# Mutating a nanobody against a cupin domain

The target is a cupin type-2 domain-containing protein. The site combines a helical stretch with neighbouring loops and offers both nonpolar and charged side chains.

Target sequence: MHTARVGTGTRRRAPVPNGPTAEVLVPAGAFEQVAVLHVELPPGAALPEHDHGASQIALIPVAGTVELGHDGKSRTLSAGSVAHIATGERVTLANPGTEPASLMVVASPPEFAGRLESWPEA

Starting binder, a 115-residue nanobody: EVQLVESGGGLVQTGDSLRLSCAASGSISGIYSMAWFRQAPGKQRELVARVKTNGDTKYADFAKVRFTISRDTAKQTVYLQMSSLRPEDTAVYYCAVETYFNDYWGQGTQVTVSS

A model of the two together, with the target as the first chain:
């Protein structure tokens, strides 16, 4: 069994202006099948179109709202929603609102955590 | 459009060595690592080895002793030296270039190890 708390690890920032931040809660080395990350999007933050490498993703909003785009279409997601993103699917992620948004992200296989660990420290 | 071109695969015998190469056809921004994955029939794609731009490497357990990953920073090229090959190493080997926001994948090269 493994437990983790947001705010106890290293927080890193996507290398874009006003970039979202991430913290690895369950690292790739801890379990063979999954990694778990916390992502925070400041107001107005966005990621460009991106994939998740070899991983598929469960994206789970915890607070605030985000817009998740795929194939030119978008959806607004908030707490109580979940999005599954298949391996190879390219998406955009944004917080166009005025409040921070908070997400949990589960990646399987866990290798995607390595990309977030590559971002510079916040 | 950038393409990754793999080479060096083929049919070999147990105990042989192979060197796989993968080169990008154009410039890719934001590279933080390069990697090799493999996929055997009926199995999921799995990491073989990864090398970060800072030189750090990671290997799957099956690869730690027998395989070596390296890169040529000047050419956006990654290599996998495979030694002491076994029939269970038979798979399609894919190279990947990993960037801060996207991964790029080659089409794969077949490696077949006969007993």
């Amino acid at each position: 069994m493994h437990t983790a708390r947001v705010g106890t690890g290293t927080r890193r920032r996507a290398p874009v202006p006003n970039g979202p931040t991430a913290e690895v809660l369950v690292p790739a080395g801890a379990f063979e099948q999954v990694a778990v990350l916390h992502v925070e999007l400041p107001p107005g933050a966005a990621l460009p179109e991106h994939d998740h490498g070899a991983s598929q993703i469960a994206l789970i909003p915890v607070a605030g709202t985000v817009e998740l785009g795929h194939d030119g279409k978008s959806r607004t997601l908030s707490a109580g929603s979940v999005a599954h993103i298949a391996t190879g699917e390219r998406v955009t992620l944004a917080n166009p609102g005025t409040e921070p948004a908070s997400l949990m992200v589960v990646a399987s296989p866990p290798e995607f955590a390595g990309r977030l660990e590559s971002w510079p420290e916040a | 459009e950038v393409q990754l071109v793999e080479s060096g695969g083929g049919l070999v015998q147990t105990g042989d060595s192979l060197r796989l190469s993968c080169a990008a056809s154009g410039s890719i921004s934001g590279i933080y690592s390069m990697a090799w994955f493999r996929q055997a029939p009926g199995k999921q794609r799995e990491l073989v080895a990864r090398v970060k731009t800072n030189g750090d490497t990671k290997y799957a357990d099956f690869a730690k002793v027998r395989f070596t990953i390296s890169r040529d920073t000047a050419k956006q090229t990654v290599y996998l030296q495979m030694s002491s090959l076994r029939p269970e190493d038979t798979a399609v080997y894919y190279c990947a270039v990993e960037t801060y926001f996207n991964d790029y994948w080659g089409q794969g090269t077949q490696v077949t190890v006969s007993s």

Nothing here is made or measured in a laboratory; all structures and outcomes are computed. Numbering runs sequentially along each chain and follows no antibody scheme.

The binder's CDR3 loop lies among target P15, D51, R90, R115 and W119, with CDR1 beside the helix carrying R115. Each variant is made from the running best, initially the starting binder, and compared with it. Mutations always refer to the binder.

## Variant 1: S29P

Problem: S29, in CDR1, has no steady contact with the target. What does proline do here?

Solution: Computed binding goes up, and this becomes the running best. P29 makes no steady contact either, so any benefit is probably indirect, perhaps from a stiffer loop.

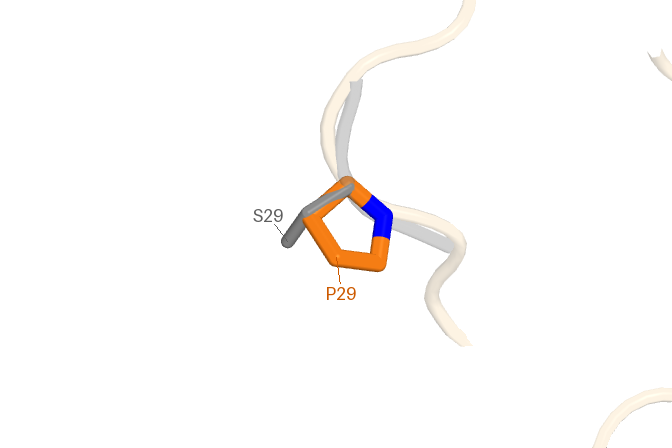
S29P, with no target residue near enough to draw; close-ups show old side chains in gray, new ones in orange and target residues in blue. Dashes in these pictures mark polar contacts in a single prediction; the text counts only contacts that most of the models share.

## Variant 2: N102S

Problem: N102, in CDR3, rests against target D51 and hydrogen-bonds to its backbone and to target R90. How does the shorter serine fare?

Solution: The modelled interaction gets much weaker, and the mutation is dropped. No reliable pose emerges. Serine may fall short of D51, a loss this version of the binder may be unable to absorb.

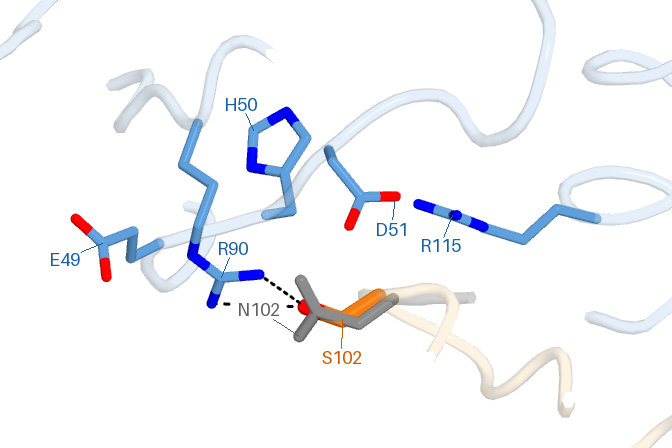
N102S beside target H50, D51 and R90.

## Variant 3: S33G

Problem: S33, in CDR1, makes no lasting target contact. What follows from removing its side chain?

Solution: The variant is a far better predicted binder and becomes the running best. G33 has no steady contact itself, but binder F37 and R45 now meet target A54, while binder R50 loses a salt bridge to target E111. Glycine may let the binder settle differently against the site.

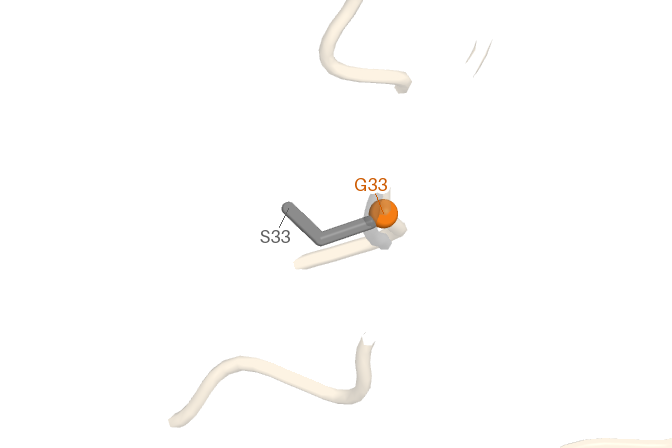
S33G, with no target residue within drawing range.

## Variant 4: N102S

Problem: N102 still engages target D51 and R90. What does serine do now that G33 is present?

Solution: Computed binding is about the same, and the running best stays. S102 keeps the hydrogen bond to R90 and gives up D51. The contrast with variant 2 suggests that G33 makes those D51 contacts dispensable: a mutation's effect depends on its background.

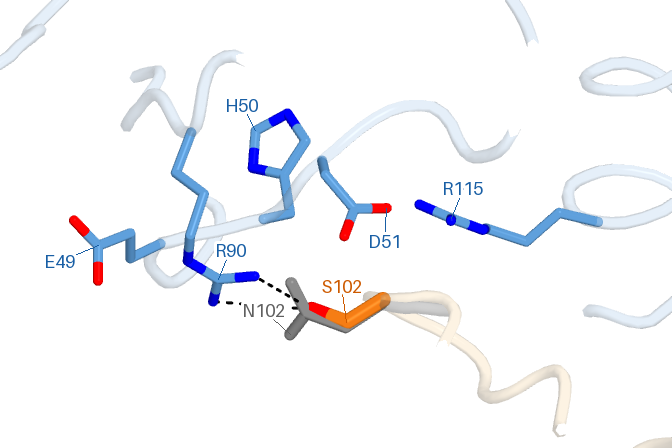
N102S near target H50, D51 and R90.

## Variant 5: Y32L

Problem: Y32, in CDR1, lies against target R115 and S118 and hydrogen-bonds to the R115 backbone. What happens with leucine?

Solution: Y32L is predicted to weaken binding sharply and is set aside. The model cannot place the binder with confidence. Leucine has neither the flat ring nor the hydroxyl, and both plausibly help tyrosine sit on this helix.

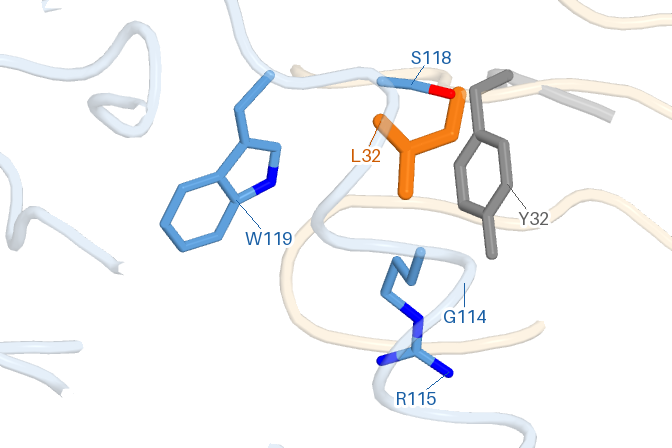
Y32L with target G114, R115, S118 and W119.

## Variant 6: F101I

Problem: F101, in CDR3, nestles among target A14, P15, V16, L47 and P48, while its backbone hydrogen-bonds to D51 and R115. How does isoleucine compare?

Solution: Computed binding goes down steeply, so F101 stays. I101 retains only V16, P48 and the R115 bond, and binder T99 loses its own bond to R115. New contacts form elsewhere, but the smaller, branched side chain apparently fills this nonpolar pocket poorly.

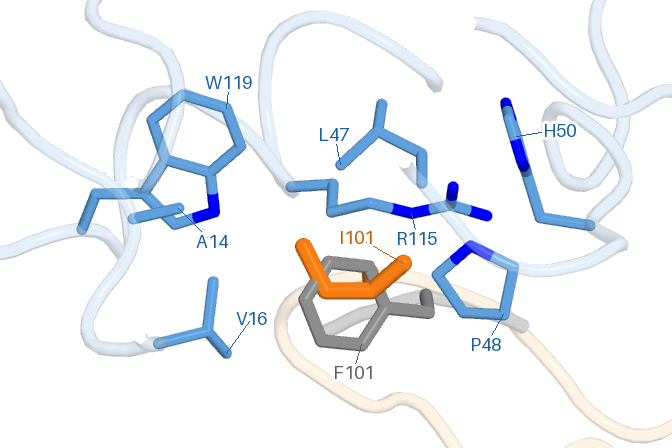
F101I among target A14, V16, L47, P48 and R115.

## Variant 7: D103E

Problem: D103, in CDR3, forms a salt bridge with target R115, touches G53 and bonds through its backbone to D51, a nearby like charge. What does a longer acid do?

Solution: This is a much poorer predicted binder and is discarded. It has no dependable pose. Since the charge is unchanged, the extra length is the likely difficulty.

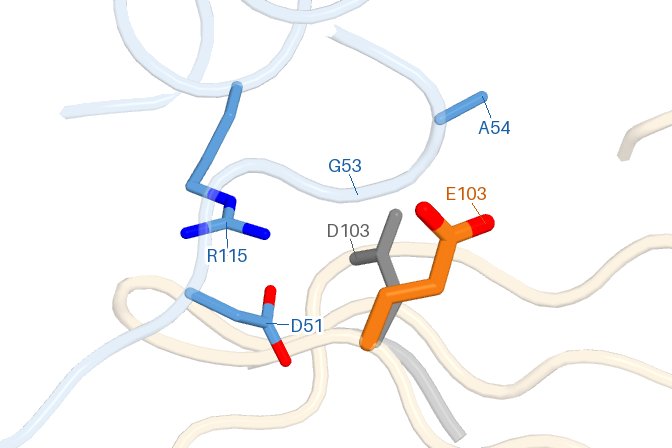
D103E beside target D51, G53, A54 and R115.

## Variant 8: Y100K

Problem: Y100, in CDR3, leans on target P15, S118 and W119, with a backbone hydrogen bond to W119. How does lysine fare?

Solution: The modelled interaction gets far weaker, and Y100 remains. No convincing arrangement is found. A flexible, charged chain probably replaces ring contacts with proline and tryptophan badly, especially near the positive R115.

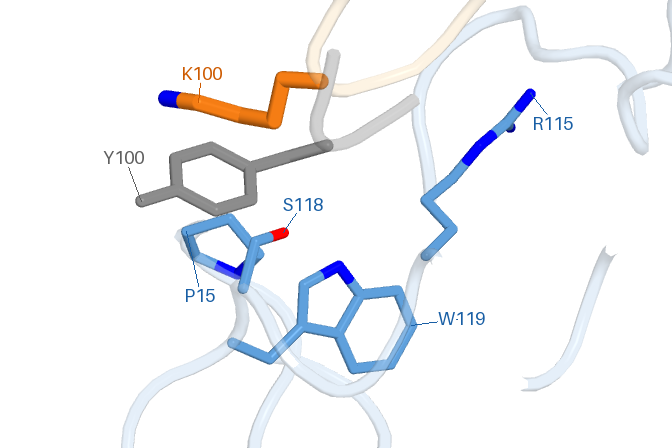
Y100K with target P15, R115, S118 and W119.

## Variant 9: Y32M

Problem: Y32 covers target R115 and S118 and bonds to the R115 backbone. What happens with the flexible methionine?

Solution: Computed binding goes down a long way, and the mutation is not kept. The pose is again uncertain. Together with leucine, this suggests that nonpolar bulk alone is insufficient here.

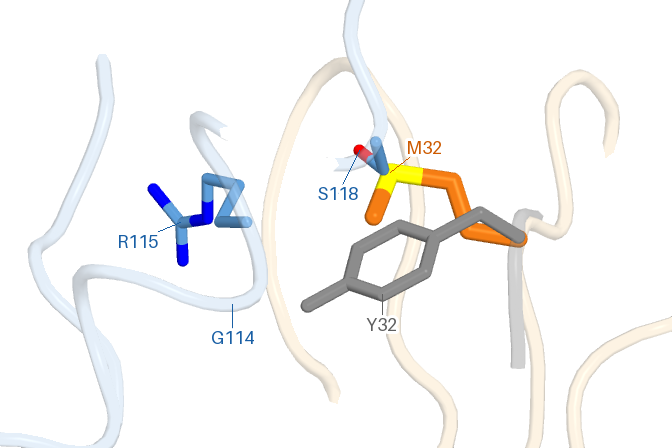
Y32M, laid onto the earlier design's pose, beside target G114, R115 and S118.

## Variant 10: N102S and D103N

Problem: N102 engages target D51 and R90, while D103 touches G53, pairs with R115 and sits near the negative D51. What do serine and asparagine do together?

Solution: The pair is predicted to strengthen binding, and both mutations enter the running best. S102 bonds only to R90, and binder R45 leaves target A54. N103 keeps G53 and the backbone bond to D51, and trades the R115 salt bridge for a hydrogen bond. Because N102S alone changed little in variant 4, relief of repulsion from D51 is the likely gain, though D103N is not tried alone.

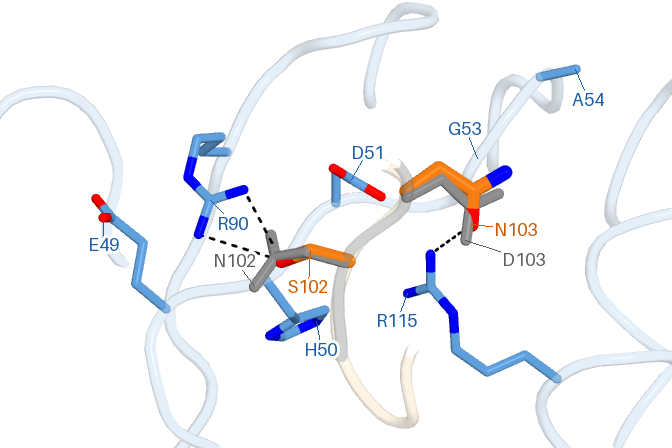
N102S and D103N among target D51, G53, R90 and R115.

## Variant 11: Y100W and N103D

Problem: Y100 meets target P15, S118 and W119; N103 meets D51, G53 and R115. What comes of a larger ring together with a return to aspartate?

Solution: The result is a far poorer predicted binder, and neither mutation is kept. W100 holds P15 and W119 but loses S118. D103 regains the salt bridge along with the unfavourable proximity to D51. Either change could contribute.

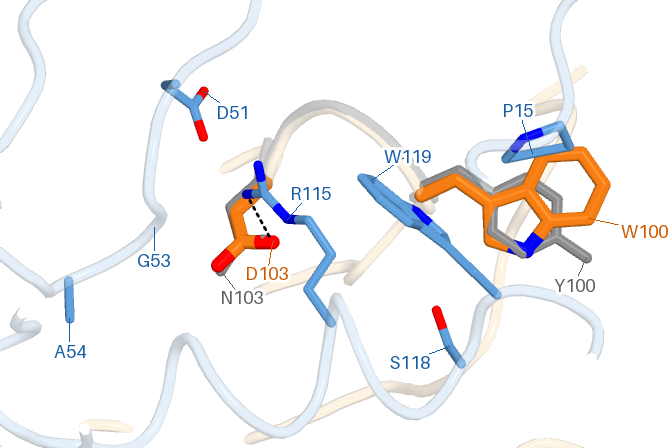
Y100W and N103D with target P15, D51, R115, S118 and W119.

## Variant 12: Y32D and N103W

Problem: Y32 and N103 both hydrogen-bond to target R115, with Y32 also touching S118 and N103 touching D51 and G53. How do an acid at 32 and a large ring at 103 fare?

Solution: The modelled interaction gets much weaker, leaving the running best unchanged. No trustworthy pose results. Aspartate removes the ring at 32 and tryptophan may crowd the D51 loop, but their effects cannot be separated.

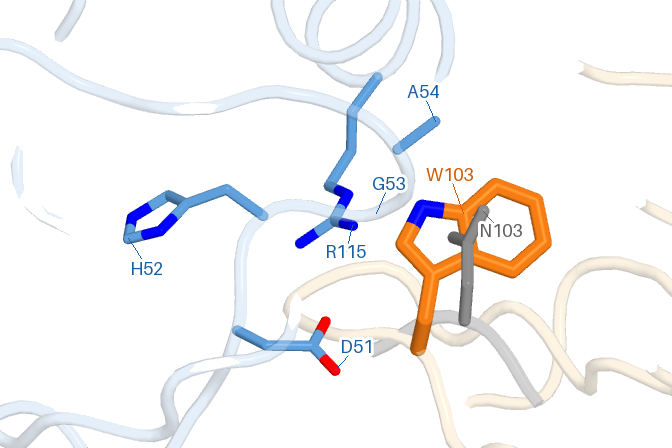
N103W near target D51, H52, G53, A54 and R115.

## Variant 13: Y100W

Problem: Y100 rests on target P15, S118 and W119. What does tryptophan do on its own?

Solution: Computed binding goes down markedly, so tyrosine stays. W100 keeps the same partners, but binder Y32 and T99 lose their bonds to target R115, and F101 loses P15. Binder R50 and E98 approach target E111, one attracted and one repelled. The larger ring seems to displace its neighbours, and could account for variant 11 by itself.

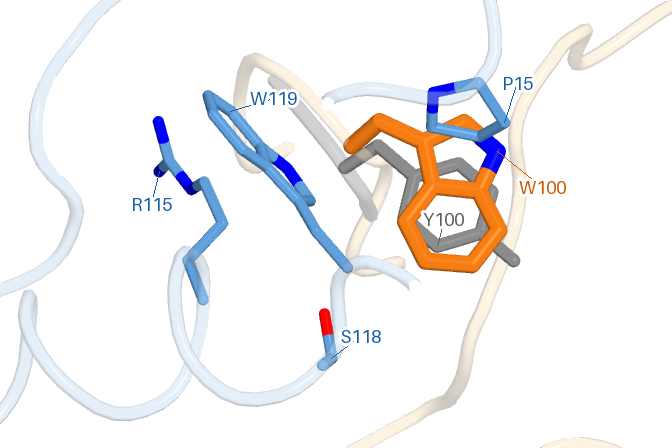
Y100W beside target P15, R115, S118 and W119.

## Variant 14: N54D

Problem: Binder N54, in CDR2, has no persistent target contact. What does a negative charge do here?

Solution: N54D is predicted to weaken binding greatly and is dropped. The binder's placement becomes uncertain, and the contacts do not explain why.

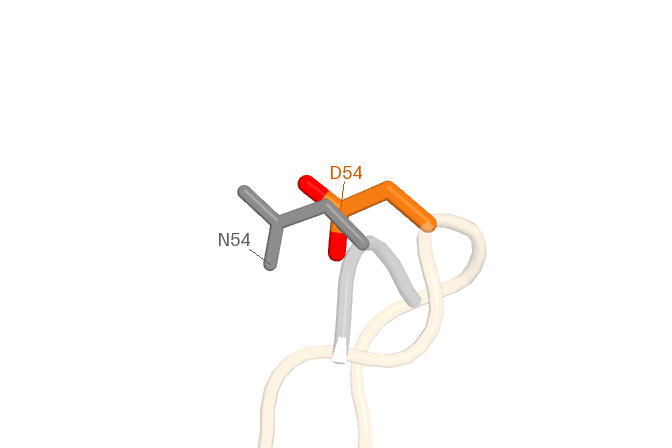
N54D, with no target residue close enough to show.

## Variant 15: F101Y

Problem: F101 now touches target A14, P15, V16 and P48, with backbone bonds to D51 and R115. What follows from adding a hydroxyl?

Solution: The modelled interaction gets far weaker, and F101 is retained. Y101 keeps only P48 and the R115 bond, while binder Y32 and T99 lose their bonds to R115. The pocket probably has little room for a polar tip, so the loop shifts.

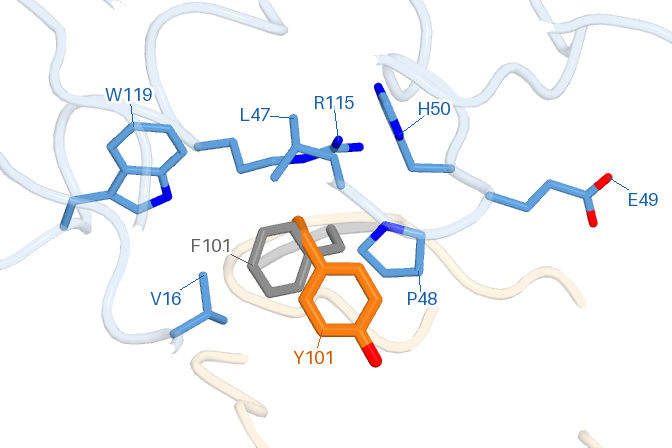
F101Y among target V16, L47, P48, H50 and R115.

## Variant 16: Y32F and S102K

Problem: Y32 hydrogen-bonds to the backbone of target R115, and S102 to target R90. What happens with phenylalanine and lysine in their places?

Solution: Computed binding goes down heavily, and both mutations are discarded. F32 still lies against R115 and S118 but lacks the hydrogen bond, and binder T99 loses its bond too. K102 replaces the R90 bond with a neighbouring like charge. Both changes look costly, though neither is isolated.

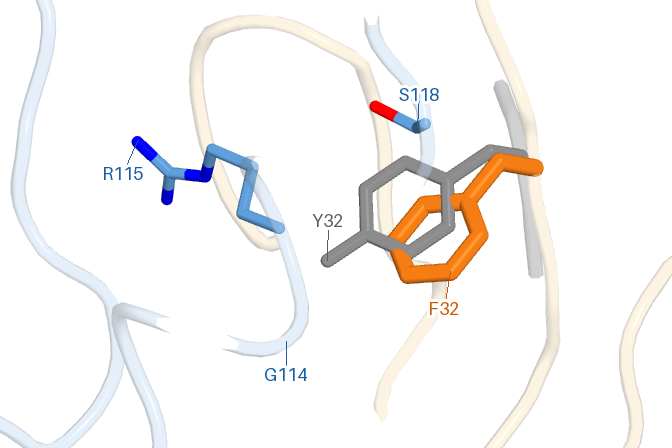
Y32F with target G114, R115 and S118.

## Variant 17: T99F

Problem: T99, in CDR3, hydrogen-bonds to target R115 through its backbone. How does a large aromatic side chain fare?

Solution: The variant is a much poorer predicted binder, so T99 stays. No pose is well supported. Phenylalanine has the same backbone groups, so its bulk may instead distort the loop.

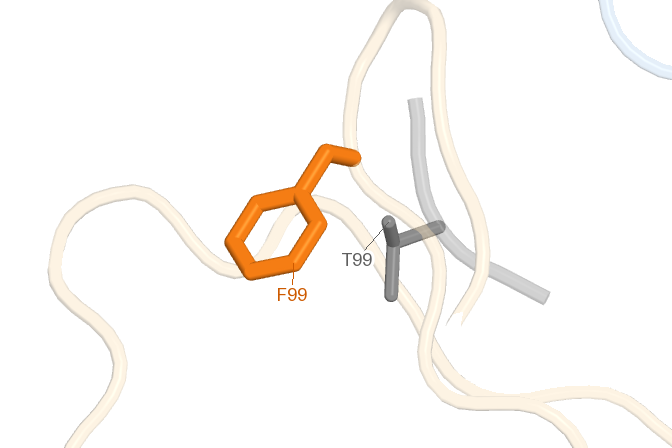
T99F, with no target residue near enough to appear.

## Variant 18: Y100P

Problem: Y100 spans target P15, S118 and W119. What does proline do at this position?

Solution: Y100P is predicted to weaken binding severely and is not kept. P100 retains P15 and the backbone bond to W119 but loses the packing against S118 and W119. Binder Y32 leaves target R115, and binder Q44 reaches target S108 and P109, suggesting that the whole nanobody tilts.

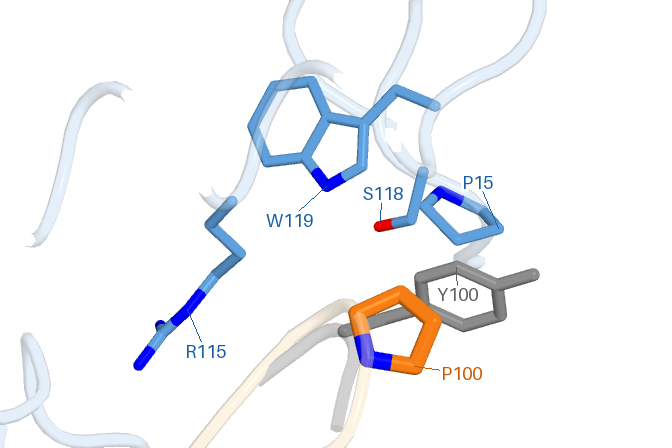
Y100P near target P15, R115, S118 and W119.

## What this target wants from a binder

The overall best is variant 10, carrying S29P, S33G, N102S and D103N. Its predicted binding is far stronger than the starting binder's, and its interface is modelled with moderate confidence.

Final sequence: EVQLVESGGGLVQTGDSLRLSCAASGSIPGIYGMAWFRQAPGKQRELVARVKTNGDTKYADFAKVRFTISRDTAKQTVYLQMSSLRPEDTAVYYCAVETYFSNYWGQGTQVTVSS

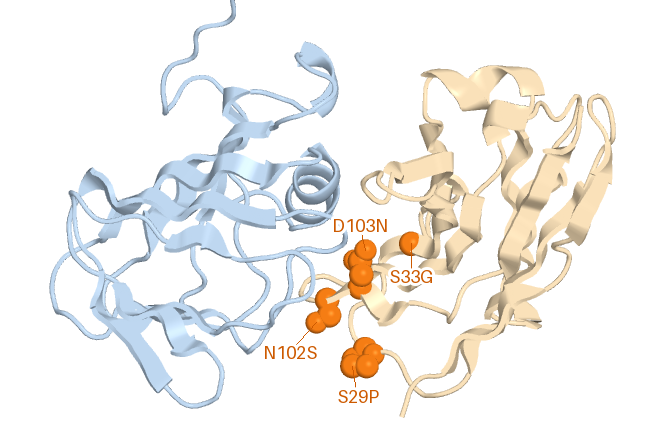
The final complex, with the target pale blue, the binder pale orange and side chains that differ from the start as orange spheres.

The predictions favor an interface carried by CDR3 and Y32. They call for phenylalanine at 101, in the pocket of target A14, P15, V16 and P48, and tyrosine at 100, against P15, S118 and W119. Tyrosine at 32 supplies a ring and a hydroxyl for target R115, which binder T99 also holds through its backbone.

Beside target D51, R90 and R115, the predictions favor small, neutral hydrogen-bonding residues: serine at 102 and asparagine at 103. Proline at 29 and glycine at 33 appear to help indirectly. Framework F37, L47 and W105 add contacts around target G53, A54 and E111, though these positions are never varied.

The modelled results argue against replacing Y32, Y100 or F101, even with similar residues, and against a large ring at 99, a longer acid at 103 or aspartate at 54. Like charges beside target D51 or R90 also seem best avoided.